Client: Which surface of the target does this binder cover?

Consultant: It lies across a patch of strands and adjoining loops, with a helix at one edge, on 6-pyruvoyl tetrahydrobiopterin synthase from Pyrodictiaceae. All structures and binding effects discussed here are computed, not measured.

Client: The target sequence is: MMPFGVCVSVWISAALRVESLGGSAAALHGHDYRVRVCVEGPLGADNTVIDHYVLERFLGECVRSLDHVYLNEVLGVKDATAELLVREVYKCLDSKLSKLASTSHDLQLVFVEACTATGYCSYYRNDVRFYAGE

The starting design, a 75-residue minibinder, is: LSESQKKEVKRLVKDAAKEWGPSGPEGQQTIKNVVKLAIKNGVDEFLKPAKEGSSMKKLLHIAKENPKDVKEFLN

Structure prediction before any mutation:
Amino acid sequence: MMPFGVCVSVWISAALRVESLGGSAAALHGHDYRVRVCVEGPLGADNTVIDHYVLERFLGECVRSLDHVYLNEVLGVKDATAELLVREVYKCLDSKLSKLASTSHDLQLVFVEACTATGYCSYYRNDVRFYAGE
Amino acid sequence: LSESQKKEVKRLVKDAAKEWGPSGPEGQQTIKNVVKLAIKNGVDEFLKPAKEGSSMKKLLHIAKENPKDVKEFLN
Repeated sequence: MMPFGVCVSVWISAALRVESLGGSAAALHGHDYRVRVCVEGPLGADNTVIDHYVLERFLGECVRSLDHVYLNEVLGVKDATAELLVREVYKCLDSKLSKLASTSHDLQLVFVEACTATGYCSYYRNDVRFYAGE
Repeated sequence: LSESQKKEVKRLVKDAAKEWGPSGPEGQQTIKNVVKLAIKNGVDEFLKPAKEGSSMKKLLHIAKENPKDVKEFLN
């Protein structure tokens, strides 16, 4: 049972367009995004799930190439979206946390979320296998 | 760039960031980086998807006419 979780966040700014949607989304535009990651796990001997500084550092490293950029170019896609942004950050964090967990802790990356300053949010979560019955 | 052109570019960066969403230093930096990218890769490819009448489109027109000066000024 992993009853505890820790979340950290960072703000980034990016330009993008979603050509396939047409209208204002297809025009070159930009957002400030609050990118947030949540991890879960048991408490360690220090009563923490993970050191906040470590999680913040990993998040900062994973968004560095996505900050102040044109996402369409960076991601190499015609339609750049917040969904693709969070999936990219998730992949990066999953790699970093997997290396950390193999050395000391049971950690589960729960989701990565990106919200615009106006409150529209997208997220990407851990793949969940359905369990029939209990 | 002349002093009046420098003032115009600064104003357009601020206005473009405001038009996209919450303004501030981070949004303005993104505007600057998009303009520099456009200068590097071809300004016309960014003019086409820029909204008519927007501060970004005006900024891109100045960058098209003065690419080296605008790039240097935005650094």

Each mutant is compared with the best design so far, the template. What does E26S do, in the binder's second helix?

Consultant: It is predicted to be beneficial. Binder Glu26 hydrogen-bonds to target His68 but sits near the target's negatively charged Asp67. Serine bonds to His68 through its backbone and carries no charge, so relief of repulsion is the likely reason. This mutant becomes the template.

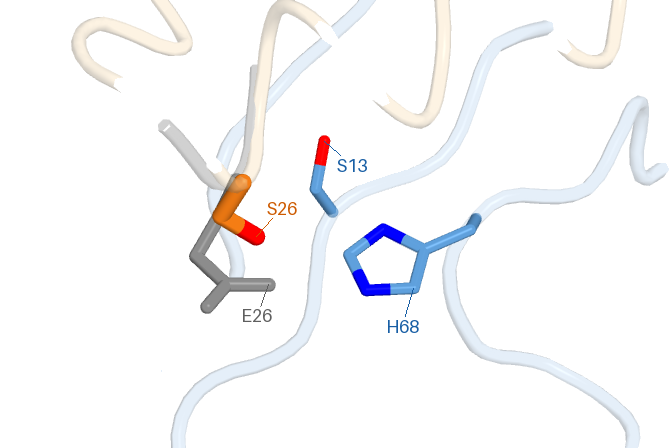
E26S beside target Ser13 and His68, with the old side chain gray, the new one orange and target residues blue. Throughout, dashed lines are the polar contacts of just the one model drawn; the text counts only contacts that most of the models share.

Client: What about F46D, in the third helix?

Consultant: That swap is predicted to be strongly deleterious. Binder Phe46 rests against target Tyr70, and with aspartate there the binder has no reliable placement. A small, charged group is probably a poor substitute for a ring against tyrosine.

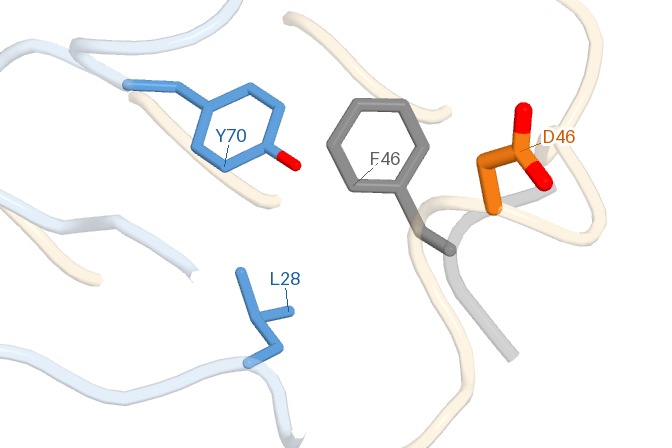
F46D laid onto the template's pose, near target Leu28 and Tyr70.

Client: And G27M, in the second helix?

Consultant: A beneficial effect is predicted. The glycine only grazes target Ser13, whereas methionine lies against the target's Ser13, Gly30 and His31. Binder Ser26 also gains a backbone hydrogen bond to Ser13. The long, flexible side chain seems to fill space over the strands that glycine leaves empty. Met27 joins Ser26 in the template.

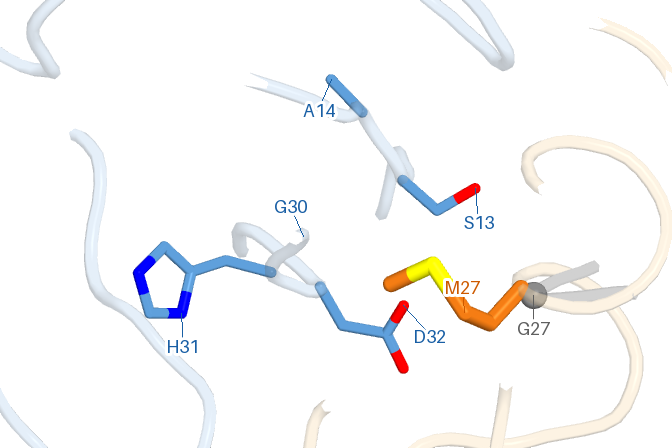
G27M with target Ser13, Gly30 and His31.

Client: How does N33I fare, further along that helix?

Consultant: It is predicted to be highly deleterious. Binder Asn33 hydrogen-bonds to the backbone of target His68. Isoleucine merely leans on that residue, and binder Thr30 stops packing against it. One possible cost is covering a polar backbone group with a side chain that cannot pair with it.

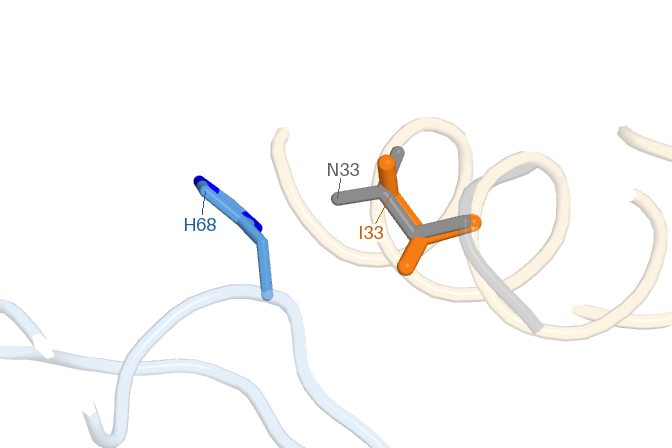
N33I next to target His68.

Client: What happens with S26Y+T30H?

Consultant: The pair is predicted to be strongly deleterious. In the template, binder Ser26 and Thr30 both hydrogen-bond to target Ser13 and His68, and Thr30 also nestles against target Ala14 and Ala15. The mutant has no dependable bound arrangement. Two rings may overcrowd this close approach, though neither swap can be blamed individually.

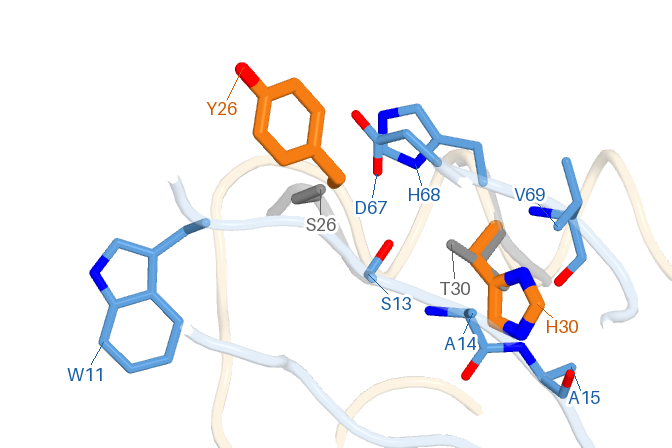
S26Y+T30H superimposed on the template's pose, with target Ser13, Ala14, Ala15 and His68.

Client: And M27I+F46Q?

Consultant: This mutant is predicted to be markedly deleterious. Isoleucine keeps methionine's contacts with target Gly30 and His31 but misses Ser13. Glutamine still meets target Tyr70, though with a polar amide in place of a ring. Shorter reach at one site, poorer hydrophobic packing at the other, or both could be responsible.

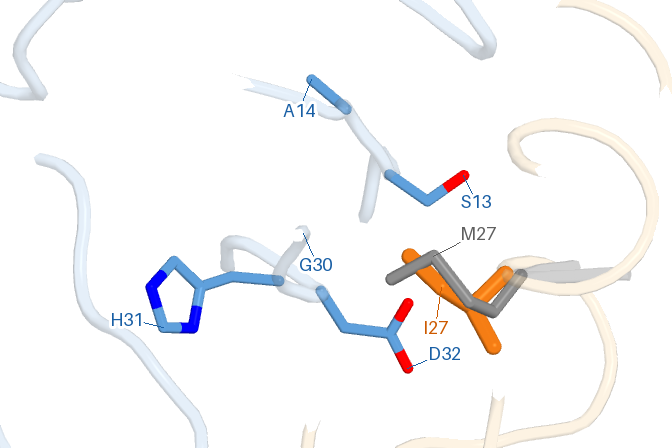
M27I among target Ser13, Gly30 and His31.

Client: What is the effect of N33E+P49S?

Consultant: It is predicted to be neutral, so the template stays. Glutamate touches target His68 without asparagine's bond to its backbone. In the third helix, serine preserves proline's contact with target Arg17 and the backbone-to-backbone bond with target Leu28. Binder Thr30 gains packing and a backbone-directed hydrogen bond at target Ser13, and binder Asn41 bonds to target Glu73. The Asn33 bond thus appears dispensable in this combination, perhaps because those gains offset it.

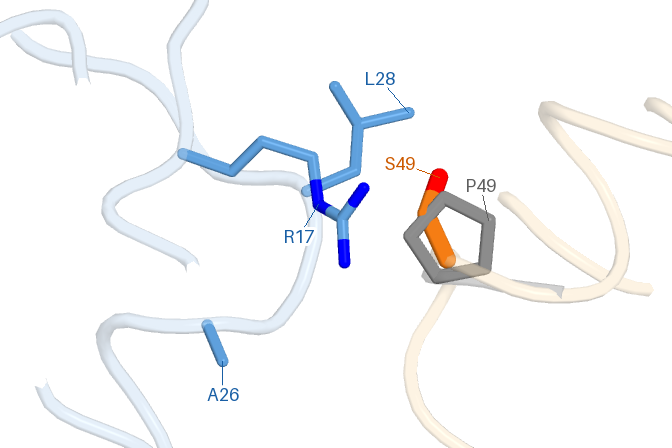
P49S near target Arg17 and Leu28.

Client: What about N33L alone?

Consultant: A strongly deleterious effect is predicted. Leucine trades the bond to the backbone of target His68 for simple packing, although binder Gln29 picks up a hydrogen bond to that histidine. Taken with isoleucine and glutamate, this suggests that a purely hydrophobic side chain here costs more than the missing bond alone.

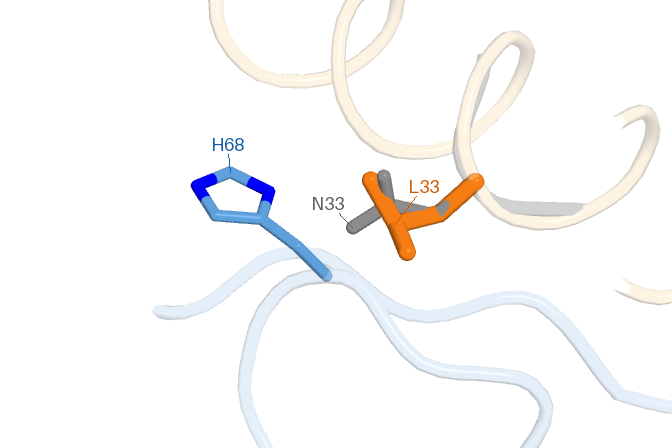
N33L beside target His68.

Client: How does S23D+T30L compare?

Consultant: It comes out neutral in the predictions and is not kept. Binder Ser23, in a loop, just brushes target Asp32, and aspartate makes no lasting contact. Leucine loses threonine's hydrogen bonds but fits against target Ser13, Ala14, Ala15 and His68. Elsewhere, binder Ser26 and Asn41 gain bonds to target His68 and Glu73 respectively, while binder Pro22 leaves target Thr118. Target Ser13 also loses its packing with binder Met27 and its bond to the Ser26 backbone. These gains and losses may roughly cancel.

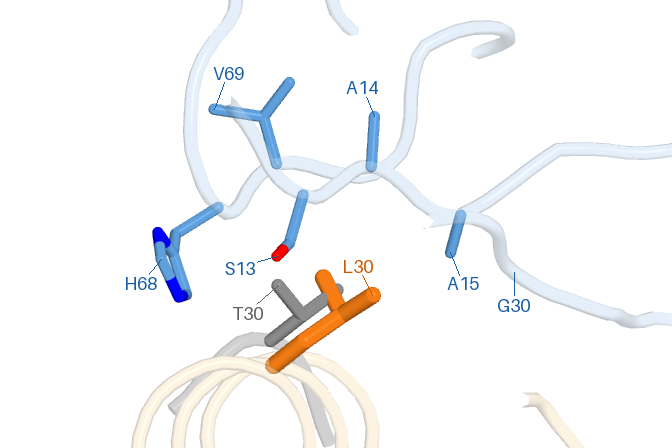
T30L with target Ser13, Ala14, Ala15 and His68.

Client: What does W20H do, in the first helix?

Consultant: It is predicted to be severely deleterious. Binder Trp20 spreads across target Ala15, Leu28, His29 and Gly30, and the histidine mutant cannot be placed with confidence. A smaller, more polar ring presumably cannot cover the same patch.

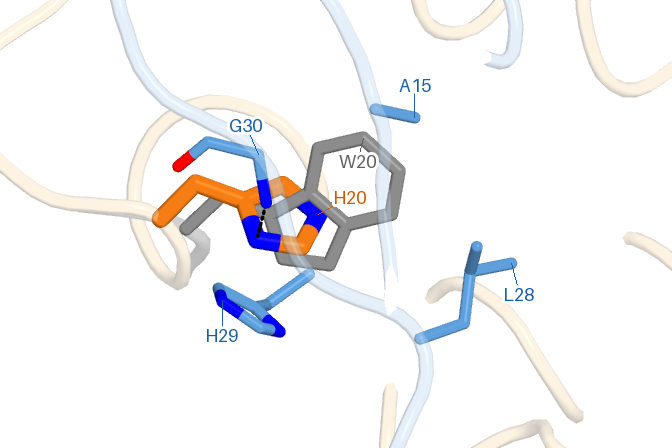
W20H with target Ala15, Leu28, His29 and Gly30.

Client: And S26Q+L37S, both in the second helix?

Consultant: Together they are predicted to be strongly deleterious. Glutamine keeps the backbone bonds to target Ser13 and His68 and rests on His68, but lacks serine's side-chain bond to Ser13. Binder Leu37 lies against target Tyr70 and Glu73, whereas serine only hydrogen-bonds to Glu73, as binder Asn41 now does too. The new polar contacts may not repay the lost packing, but either swap could contribute.

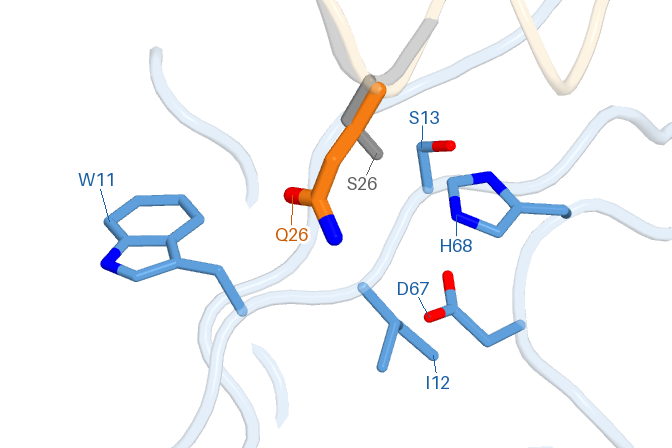
S26Q near target Ser13, Asp67 and His68.

Client: What about G24H, in the loop before that helix?

Consultant: This one is predicted to be deleterious. Binder Gly24 makes a backbone hydrogen bond to target Asp32, which histidine replaces with packing against target Trp11 and Asp32. Glycine may permit a loop shape that presents the backbone for that bond.

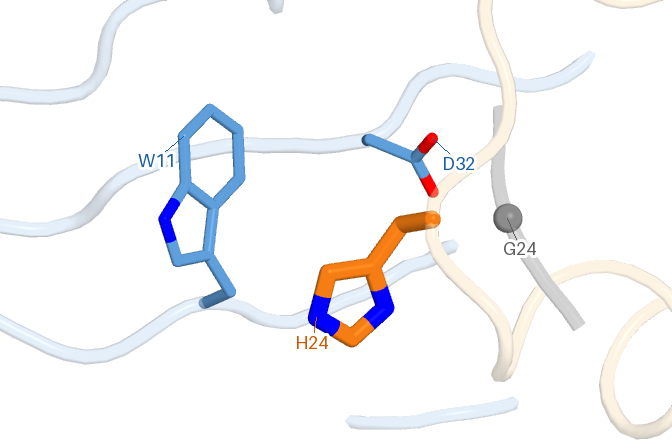
G24H beside target Trp11 and Asp32.

Client: How does N33D+L37V turn out?

Consultant: The predictions make it highly deleterious. Aspartate touches target His68 without bonding to its backbone, and valine loses target Tyr70 and scarcely reaches Glu73. Target Ser13 loses its bond to the binder's Ser26 backbone and its contact with Met27. New contacts from binder Trp20, Thr30 and Asn41 apparently do not compensate. Aspartate lacks asparagine's hydrogen-bond donor and valine is shorter than leucine, so either might matter.

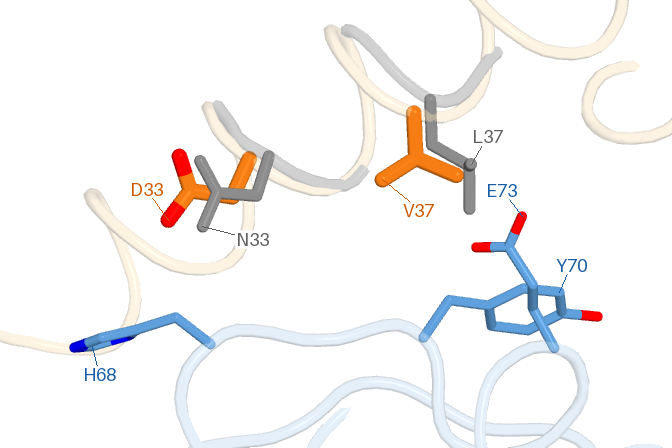
N33D+L37V with target His68, Tyr70 and Glu73.

Client: And Q29I+P49M?

Consultant: The combination is predicted to be beneficial. Isoleucine, in the second helix, sits against target His68 as glutamine does. Methionine retains proline's contact with target Arg17 and the backbone bond to target Leu28. The partners are unchanged, so the contacts do not explain the gain or show which swap supplies it. Both enter the template.

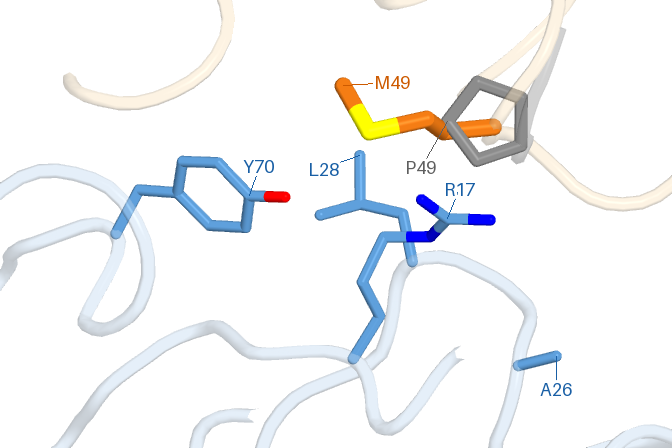
P49M near target Arg17, Leu28 and Tyr70.

Client: What comes of W20T+L37H?

Consultant: It is predicted to be strongly deleterious. Threonine touches target Gly30 and bonds to its backbone, but gives up tryptophan's contacts with target Ala15, Leu28 and His29. Histidine keeps leucine's contact with target Glu73 but not Tyr70. Although binder Thr30 adds packing against target Ser13, both swaps shrink the hydrophobic coverage, which plausibly explains the result.

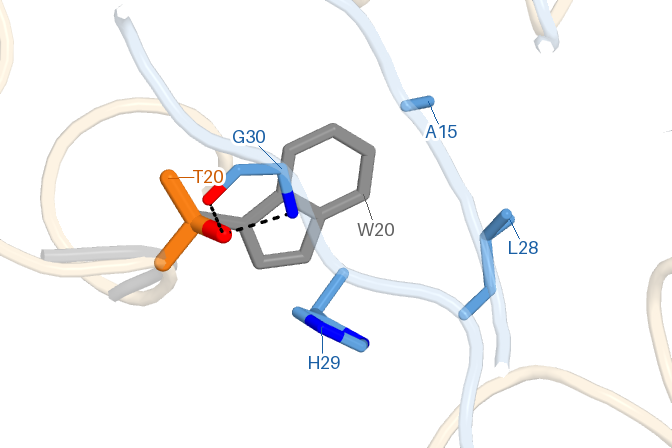
W20T among target Ala15, Leu28, His29 and Gly30.

Client: What about T30Y by itself?

Consultant: A severely deleterious effect is predicted. Threonine's close fit at target Ser13, Ala14, Ala15 and His68 gives way to a complex with no trustworthy pose. Since leucine is tolerated in one pair and histidine belongs to another that also loses its pose, the site probably lacks room for a rigid ring.

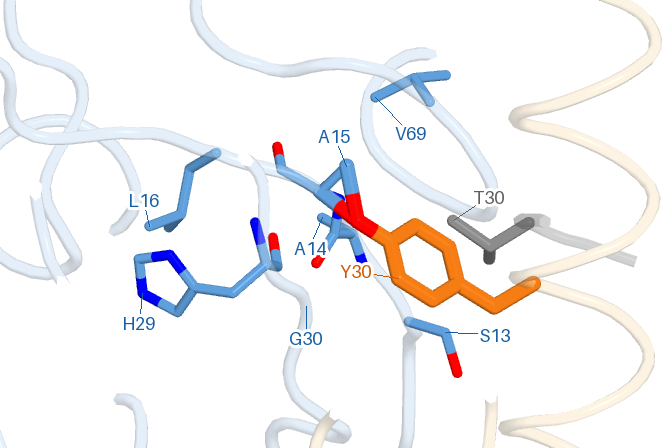
T30Y laid onto the template's pose, with target Ser13, Ala14 and Ala15.

Client: And V34Y, in the second helix?

Consultant: It is predicted to be deleterious. Valine hardly meets target Ala15 and Leu28, while tyrosine presses against target Leu28 and Tyr70, and binder Met56 also gains contact with Leu28. These added contacts do not account for the decline.

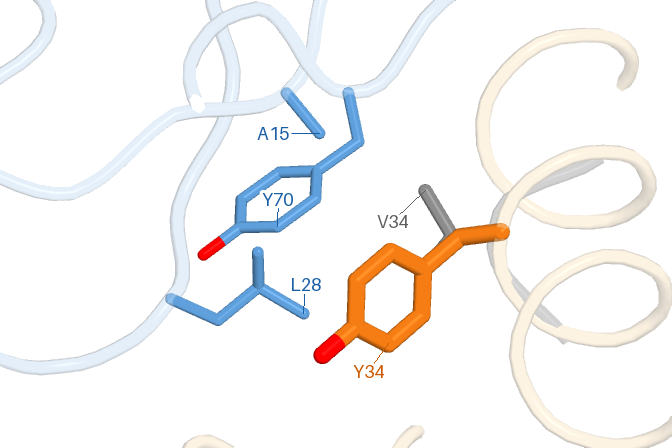
V34Y with target Ala15, Leu28 and Tyr70.

Client: Which design is best overall?

Consultant: The template carrying E26S+G27M+Q29I+P49M. Together these swaps are predicted to be strongly beneficial relative to the start, and the interface is modelled with confidence.

Its sequence is: LSESQKKEVKRLVKDAAKEWGPSGPSMQITIKNVVKLAIKNGVDEFLKMAKEGSSMKKLLHIAKENPKDVKEFLN

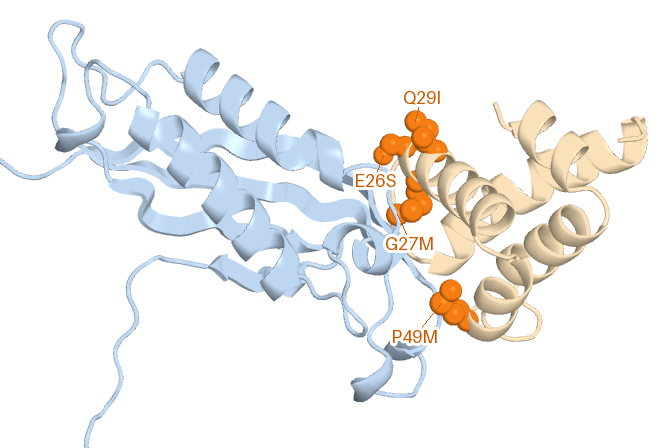
The whole final complex, with the target pale blue, the binder pale orange and the side chains of E26S+G27M+Q29I+P49M as orange spheres.

Client: So what does this target want from a binder?

Consultant: The predictions favor broad hydrophobic contacts around a hydrogen-bonded center. Binder Trp20 covers the target's Ala15 and Leu28 to Gly30, binder Met27 reaches across the strands, and binder Leu37 and Phe46 meet target Tyr70, though the case for Leu37 rests on paired swaps.

In the center, they favor a small, uncharged Ser26, a compact Thr30 and a polar Asn33 on the binder, facing target Ser13 and His68, with binder Gly24 offering its backbone to target Asp32. Binder Ile29 and Met49 are favored as a pair.

On the binder, they argue against negative charge at 26 or 46, rings at 24, 30 or 34, branched hydrophobic side chains at 33, and smaller, more polar replacements for Trp20 or Phe46.